Reading a nanobody interface on a DUF2383 domain

The target is a DUF2383 domain-containing protein from Eubacteriales, possibly just one domain of it. The site is helical and mixes charged and nonpolar side chains, mainly between positions 40 and 58 and between 117 and 125.

Target sequence: MSRYQLLLEELIKGLKMGVDAINAIESHIESADMKAEVLKQKAYYEKKILEGQVLKEDFKDSKTMATALETAFLKSMTKAKVMMDDSDAHIAEMLIQGCNMLIIELNQLVNHKDMDERICAYIQNILDQQQEHMDVLKKYL

Starting nanobody: QVQLVETGGGLVQPGGSLRLSCTASGFTFSSYIMTWYRQAPGKQRELVAVISSSSGSANYTDSVRGRFTISRDNTKNMVYLQMNSLKPEDTAVYYCNVSDSNSWGQGTQVTVSS

Predicted complex (target, then binder):
């Protein structure tokens, strides 16, 4: 019940970190095909954020996000620091690492929880799409 | 099997209004969020609006916020999109869907001619 609002808040936080990561590197991508894929991924994350915020309202409970904001900020600063090497291959490597982090976190949530079927469907869609995105990115390593 | 039928499209002048309807079947409509998408020629399908299953909460893409309103009637298994202040860039085929469904209706064409 209230745990589902907390779970969706954590999911939305992760998706926002994905958008922040793409915003930090998108202008540095040289390959037109890679840039198109990365911008498509940003649009996907933005869509899932809007859906998640609405889905959260069907599981009414209010929770603070203070700790999450600090984590997202630190991750953005870390990615800014490593962009001294902005080759397409290094950008792809960083994005793949972010996809793997999200996949691990989502599986931990699903594996530890008896989940509402609407939440499971939402998470599974993200898991499948993250794998597809990574598979495309591997071509640019 | 999920079935979605969109209606209400048409030709309208800039600044005009249309109301789209979507009839849904094959799933427990009242349990799921519903979404409107649109696809302009040569572009990828994009999210327009999303509405919660029961709370009345809605979200919109920035390009339609303030002009479009999504609503639903769970007793009739229907979702609606009220489109006001229409612009030529709103020209597209409009589709409704339930999250995670690979079933799409034929959509309904909205054309805003300048």
């Amino acid at each position: 019940m209230s745990r589902y609002q907390l779970l969706l808040e954590e999911l939305i936080k992760g998706l926002k970190m994905g958008v922040d990561a793409i915003n930090a590197i998108e202008s540095h991508i040289e390959s037109a095909d890679m840039k198109a894929e990365v911008l498509k991924q940003k649009a996907y994350y933005e869509k899932k954020i809007l859906e998640g915020q609405v889905l959260k309202e069907d599981f009414k409970d209010s929770k603070t996000m203070a700790t999450a904001l600090e984590t997202a900020f630190l991750k953005s600063m870390t990615k800014a620091k490593v962009m001294m090497d902005d080759s397409d291959a290094h950008i792809a490597e960083m994005l793949i690492q972010g996809c793997n982090m999200l996949i691990i976190e989502l599986n931990q949530l699903v594996n530890h929880k008896d989940m509402d079927e609407r939440i499971c469907a939402y998470i599974q869609n993200i898991l499948d799409q993250q794998q597809e995105h990574m598979d495309v990115l591997k071509k640019y390593l | 099997q999920v079935q979605l039928v969109e209606t209400g499209g048409g030709l309208v002048q800039p600044g005009g209004s249309l109301r789209l309807s979507c009839t849904a079947s094959g799933f427990t409509f009242s349990s799921y969020i519903m979404t409107w998408y649109r696809q302009a020629p040569g572009k990828q399908r994009e999210l327009v609006a999303v509405i919660s299953s029961s709370s009345g909460s809605a979200n919109y893409t920035d390009s339609v916020r303030g002009r479009f309103t999504i609503s639903r009637d769970n007793t009739k298994n229907m979702v609606y999109l009220q489109m006001n202040s229409l612009k030529p860039e709103d020209t597209a085929v409009y589709y409704c869907n339930v999250s995670d469904s690979n079933s799409w209706g034929q959509g309904t064409q909205v054309t805003v001619s300048s």

Nothing here has been tested at the bench: structures and effects on binding are all computed. Numbering runs sequentially along each chain, without an antibody scheme. Residues belong to the binder unless marked as the target's.

Initially, CDR1 reaches target E51, L55, E117 and R118, CDR2 follows the target helix from L50 to D58, and CDR3 meets target N125. Framework residues contact target K40, K47 and E51. Each variant edits the running best, at first the starting nanobody, and is compared with it.

1. Problem: What does I33T/I51V/D100A, spanning all three CDRs, do? Solution: Predicted affinity falls steeply, and the binder cannot be reliably placed. Originally I33 lies against target E51 and L55, I51 grazes target V54, and D100 meets target N125. Smaller, polar threonine may cover target L55 poorly, though no edit is isolated.

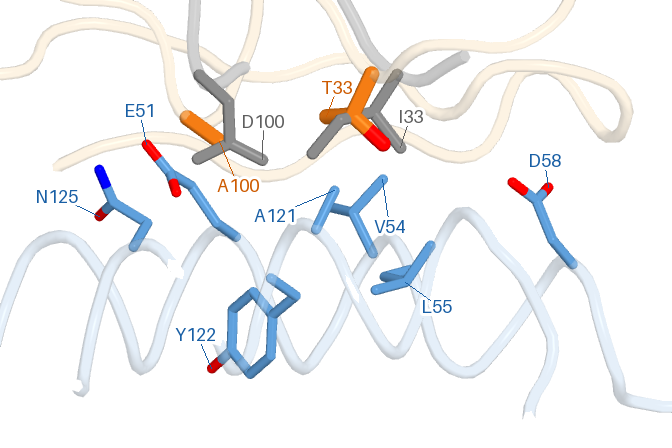
D100A and I33T near target E51, L55 and N125, with old side chains gray, new ones orange and target residues blue. Dashes in these pictures mark polar contacts in a single prediction; some don't hold up in repeat predictions, and the text doesn't count them.

2. Problem: How does Y32M/S99G, in CDR1 and CDR3, fare? Solution: It ranks lower. Y32 hydrogen-bonds to target E117 and leans on target R118, while methionine, lacking ring and hydroxyl, keeps neither contact. Position 99 makes no lasting contact before or after, so the tyrosine is the likelier loss.

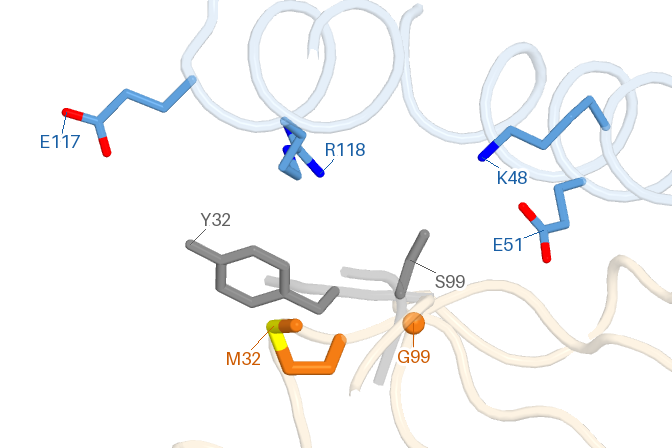
Y32M and S99G with target K48, E51, E117 and R118.

3. Problem: What follows from S53Y/S55A/N59R in CDR2? Solution: This is a poorer predicted binder. Y53 reaches target L55, F59 and R118 but gives up serine's side-chain hydrogen bond to target D58. A55 makes no lasting contact, and R59 drops asparagine's bonds to target L50 and Q53. Y32 also loses hold, so the bulky tyrosine may be displacing a useful neighbor.

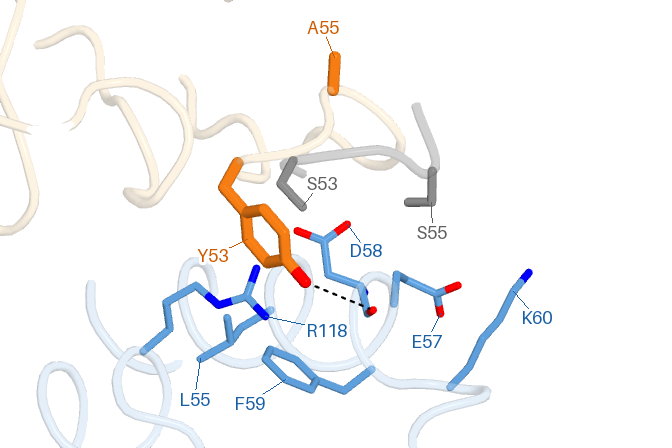
S53Y and S55A with target L55, D58, F59 and R118.

4. Problem: What is the effect of S57A/D100W, in CDR2 and CDR3? Solution: Predicted affinity rises, and this becomes the running best. A57 rests against target E57 as serine did, while position 100 shifts from target N125 to A121. A broad ring plausibly suits that small nonpolar residue better than a carboxylate, although either edit could contribute.

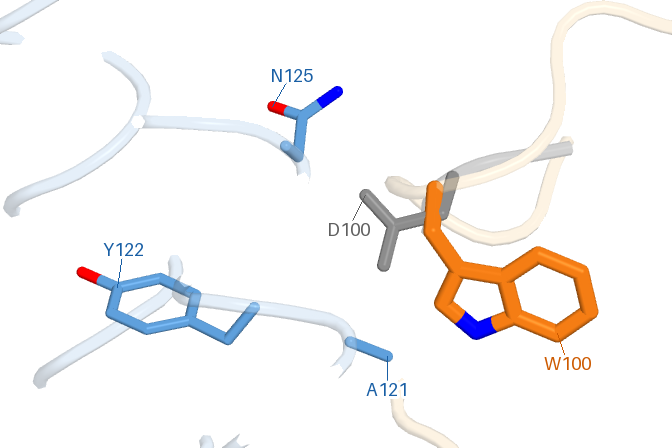
D100W with target A121, Y122 and N125.

5. Problem: How does I33N/S52N, in CDR1 and CDR2, compare? Solution: It ranks far lower, with no dependable binding arrangement. N33 puts a polar amide where isoleucine covers target L55. N52 adds bulk where serine only skims target V54 and D58. Either could unsettle the fit.

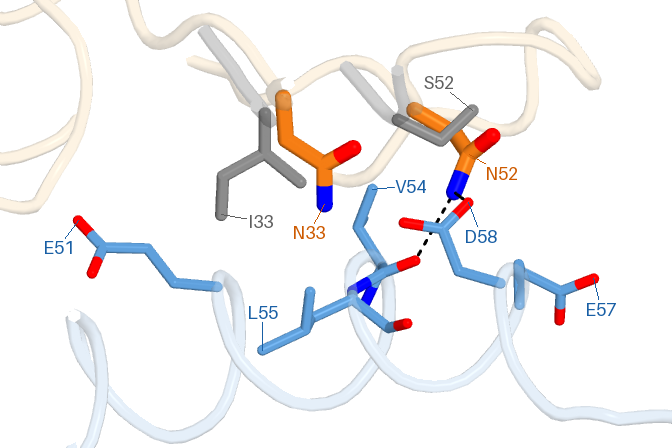
I33N and S52N with target E51, V54, L55 and D58.

6. Problem: What about T35N/S55I, in the same two loops? Solution: The pair is expected to hurt badly, and the modelled complex is uncertain. T35 lightly touches target E51, and S55 sits against target E57. Branched, nonpolar isoleucine may suit that acidic spot poorly, but this is only an inference.

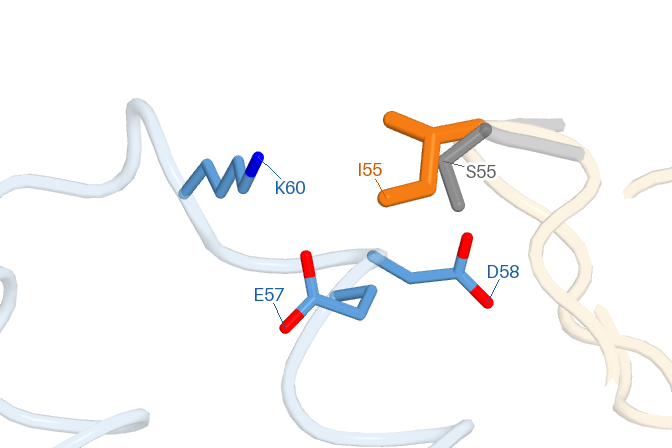
S55I, overlaid on the earlier pose, with target E57, D58 and K60.

7. Problem: Where does Y32I/V50I/A58E, in CDR1 and CDR2, rank? Solution: Far lower. I32 abandons target E117 and R118, while I33, Q44 and L47 also shed contacts. I50 adds target L50 to valine's contacts, and E58, like alanine, only brushes target V54. Losing the tyrosine again looks costly.

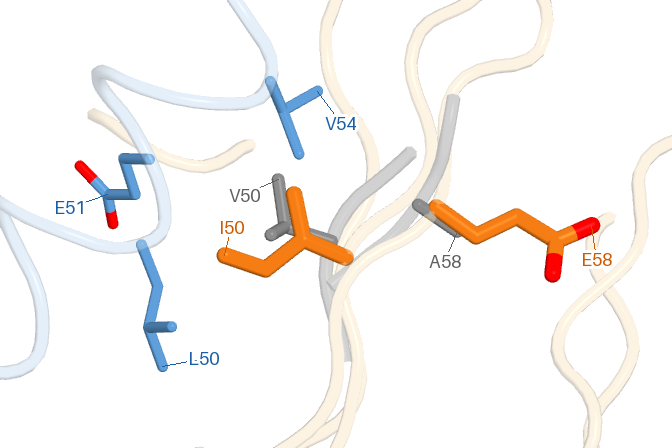
V50I and A58E with target L50, E51 and V54.

8. Problem: What happens with V50I/S52R/S55Y in CDR2? Solution: Predicted affinity drops sharply, and no trustworthy pose emerges. All three side chains grow beside one target helix, where V50 meets target E51 and V54, S52 skims target D58, and S55 meets target E57. Crowding is a plausible cause.

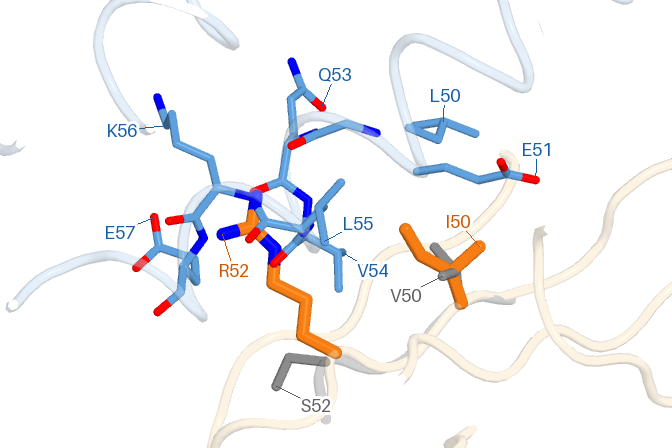
S52R and V50I, overlaid on the earlier pose, with target L50, E51, V54 and L55.

9. Problem: How does I33D/I51T/S54T, in CDR1 and CDR2, perform? Solution: It is a much poorer predicted binder. D33 trades isoleucine's packing for a hydrogen bond to the backbone of target L55, and its negative charge probably repels nearby target D58. T54 loses serine's backbone bond to that same aspartate, while position 51 remains marginal.

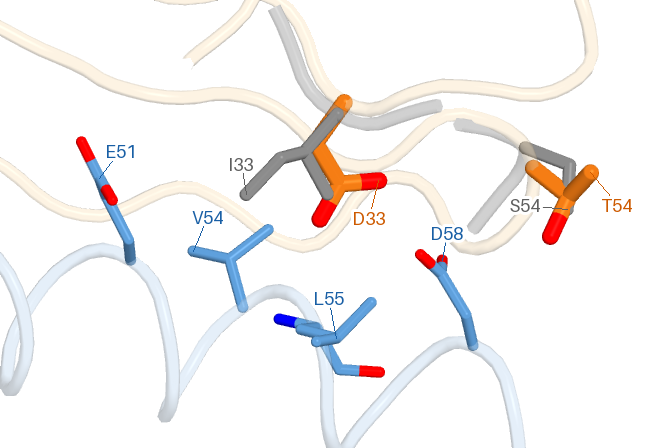
I33D and S54T with target E51, L55 and D58.

10. Problem: What does I33N/A58M/N59W do in those loops? Solution: It ranks far lower, and its placement is unresolved. Isoleucine's nonpolar surface is again removed, M58 adds bulk near target V54, and W59 replaces an amide bonded to target L50 and Q53. Position 33 is a recurring suspect, though never edited alone.

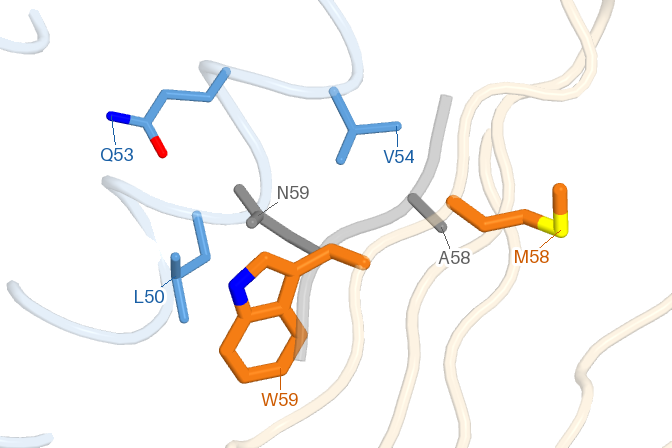
N59W and A58M with target L50, Q53 and V54.

11. Problem: How does A58W/W100M, in CDR2 and CDR3, fare? Solution: Predicted affinity falls a long way. M100 still meets target A121, and W58 grazes target V54 as alanine does. Flexible methionine may cover less surface than tryptophan, but the contacts do not explain so large a drop.

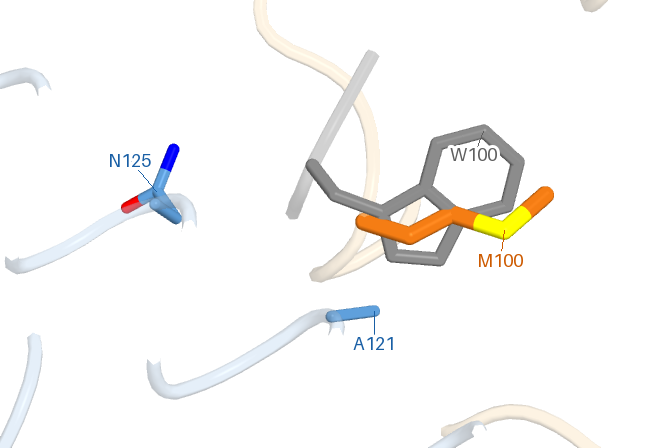
W100M with target A121 and N125.

12. Problem: What comes of Y32L/S55T, in CDR1 and CDR2? Solution: These edits are expected to hurt. Leucine keeps neither of tyrosine's contacts with target E117 and R118, and T55 sits more loosely against target E57 than serine. W100 gains target Y122, but I33 and L47 slip off target E51.

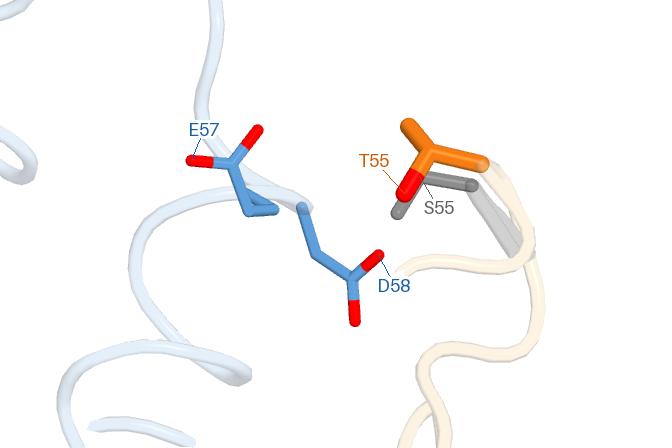
S55T with target E57 and D58.

13. Problem: How does S53Y/S99P, in CDR2 and CDR3, compare? Solution: It ranks lower. Y53 again reaches target R118 while losing serine's side-chain bond to target D58. P99 touches target E51 but lacks the backbone bond to target N125 that S99 makes in the running best. The new packing apparently cannot replace those bonds.

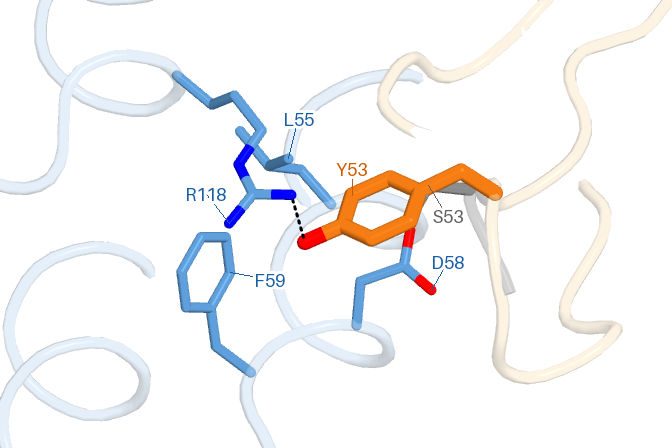
S53Y with target L55, D58, F59 and R118.

14. Problem: What is the result of S52V/S54N in CDR2? Solution: A far poorer predicted binder, with no reliable pose. S52 lies near target V54 and D58, and the backbone of S54 bonds to target D58. Branching at position 52 might distort this turn, though the edits cannot be separated.

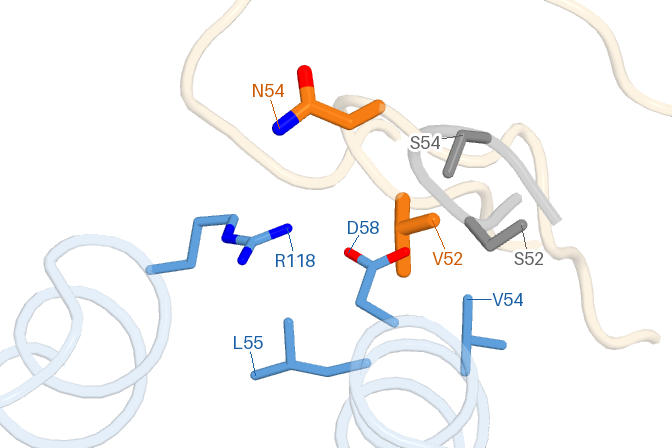
S52V and S54N with target V54, L55 and D58.

15. Problem: What does S54F/S99N, in CDR2 and CDR3, change? Solution: Predicted affinity holds about level, and the running best stays. F54 keeps the backbone bond to target D58 and also leans against it, suggesting room for a ring. The backbone bond at position 99 switches from target N125 to K48.

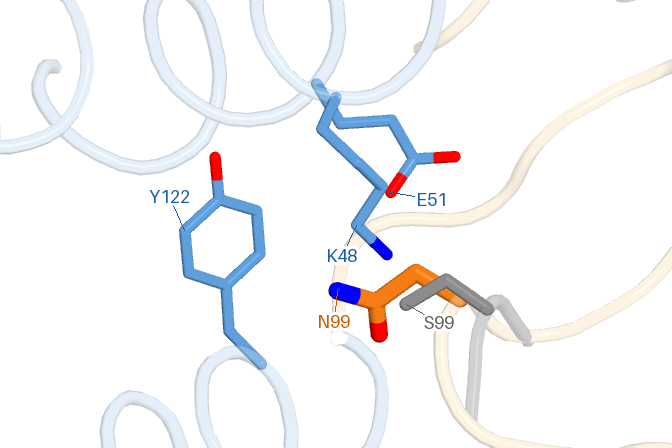
S99N with target K48, E51 and Y122.

16. Problem: How does I51V/N59G/S99Y, in the same loops, rank? Solution: Higher, making it the running best. Y99 keeps the backbone bond to target N125, nestles against target A121 and Y122, and hydrogen-bonds to the backbone of target R118. V51 stays marginal, G59 surrenders asparagine's bonds, and I33 gains target V54. Tyrosine's combination of ring and hydroxyl is the likeliest source of the gain, though it is not isolated.

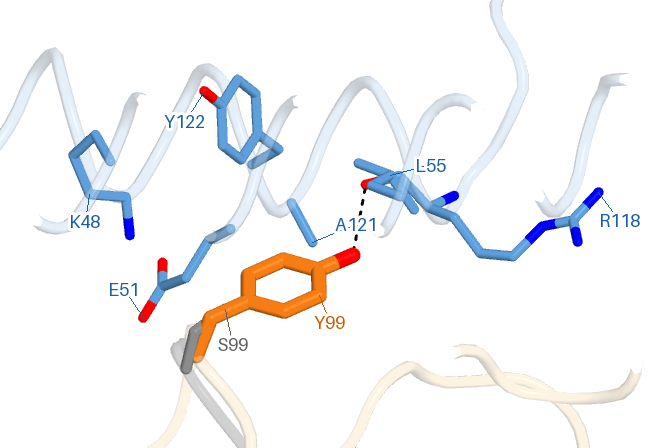
S99Y with target R118, A121 and Y122.

17. Problem: What does V51I/G59R/Y99K do to CDR2 and CDR3? Solution: Predicted affinity plunges. K99 forms a salt bridge with target E51 and still touches target Y122, but approaches the like-charged target K48 and loses target R118, A121 and N125. R59 gains a bond to target Q53, and I51 remains peripheral. Repulsion and the missing ring probably outweigh these additions.

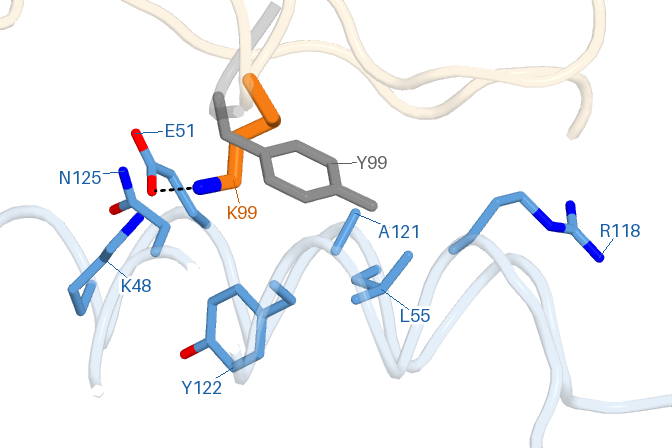
Y99K with target K48, E51, A121 and Y122.

18. Problem: What about S53N/Y99R, again in CDR2 and CDR3? Solution: It ranks far lower and cannot be placed with confidence. N53 replaces the serine bonded to target D58. R99 swaps tyrosine's ring for a positive charge in a region flanked by target K48 and R118, which may repel it.

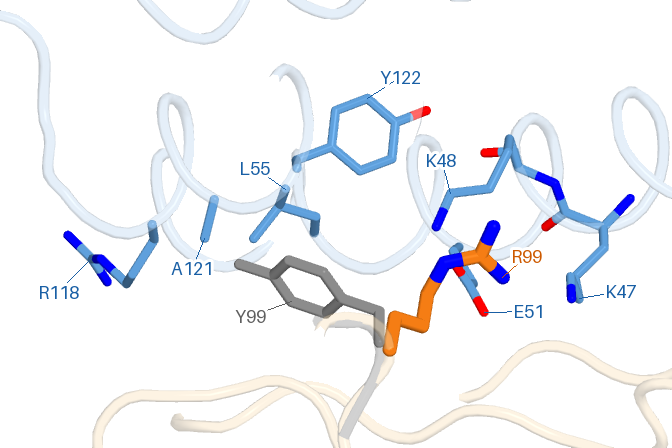
Y99R, overlaid on the earlier pose, with target K48, E51, R118 and Y122.

The overall best is variant 16, carrying I51V/S57A/N59G/S99Y/D100W. It ranks far above the start, and its predicted interface is confident.

Final nanobody: QVQLVETGGGLVQPGGSLRLSCTASGFTFSSYIMTWYRQAPGKQRELVAVVSSSSGAAGYTDSVRGRFTISRDNTKNMVYLQMNSLKPEDTAVYYCNVYWSNSWGQGTQVTVSS

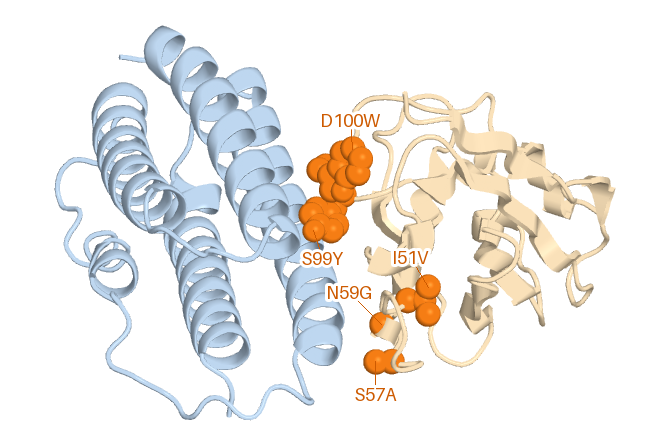
The final complex, with the target pale blue, the binder pale orange and side chains differing from the start as orange spheres.

For this target, the predictions favor aromatic side chains along the helix from target E117 to N125: Y32 at target E117 and R118, Y99 against target A121 and Y122, and W100 over target A121. On the other helix, they favor branched nonpolar I33 and V50 around target V54, S53 bonding to target D58, and small A57 beside target E57. Framework Y37, Q44 and L47 complete the interface, but were never varied.

The predictions disfavor polar or acidic residues at 33, aliphatic replacements at 32, positive charge at 99, and larger side chains at 52, 53, 55 and 58. Position 54 can accept a ring, and the hydrogen bonds at 59 appear dispensable. Because every variant combines edits, these preferences are inferences from recurring patterns.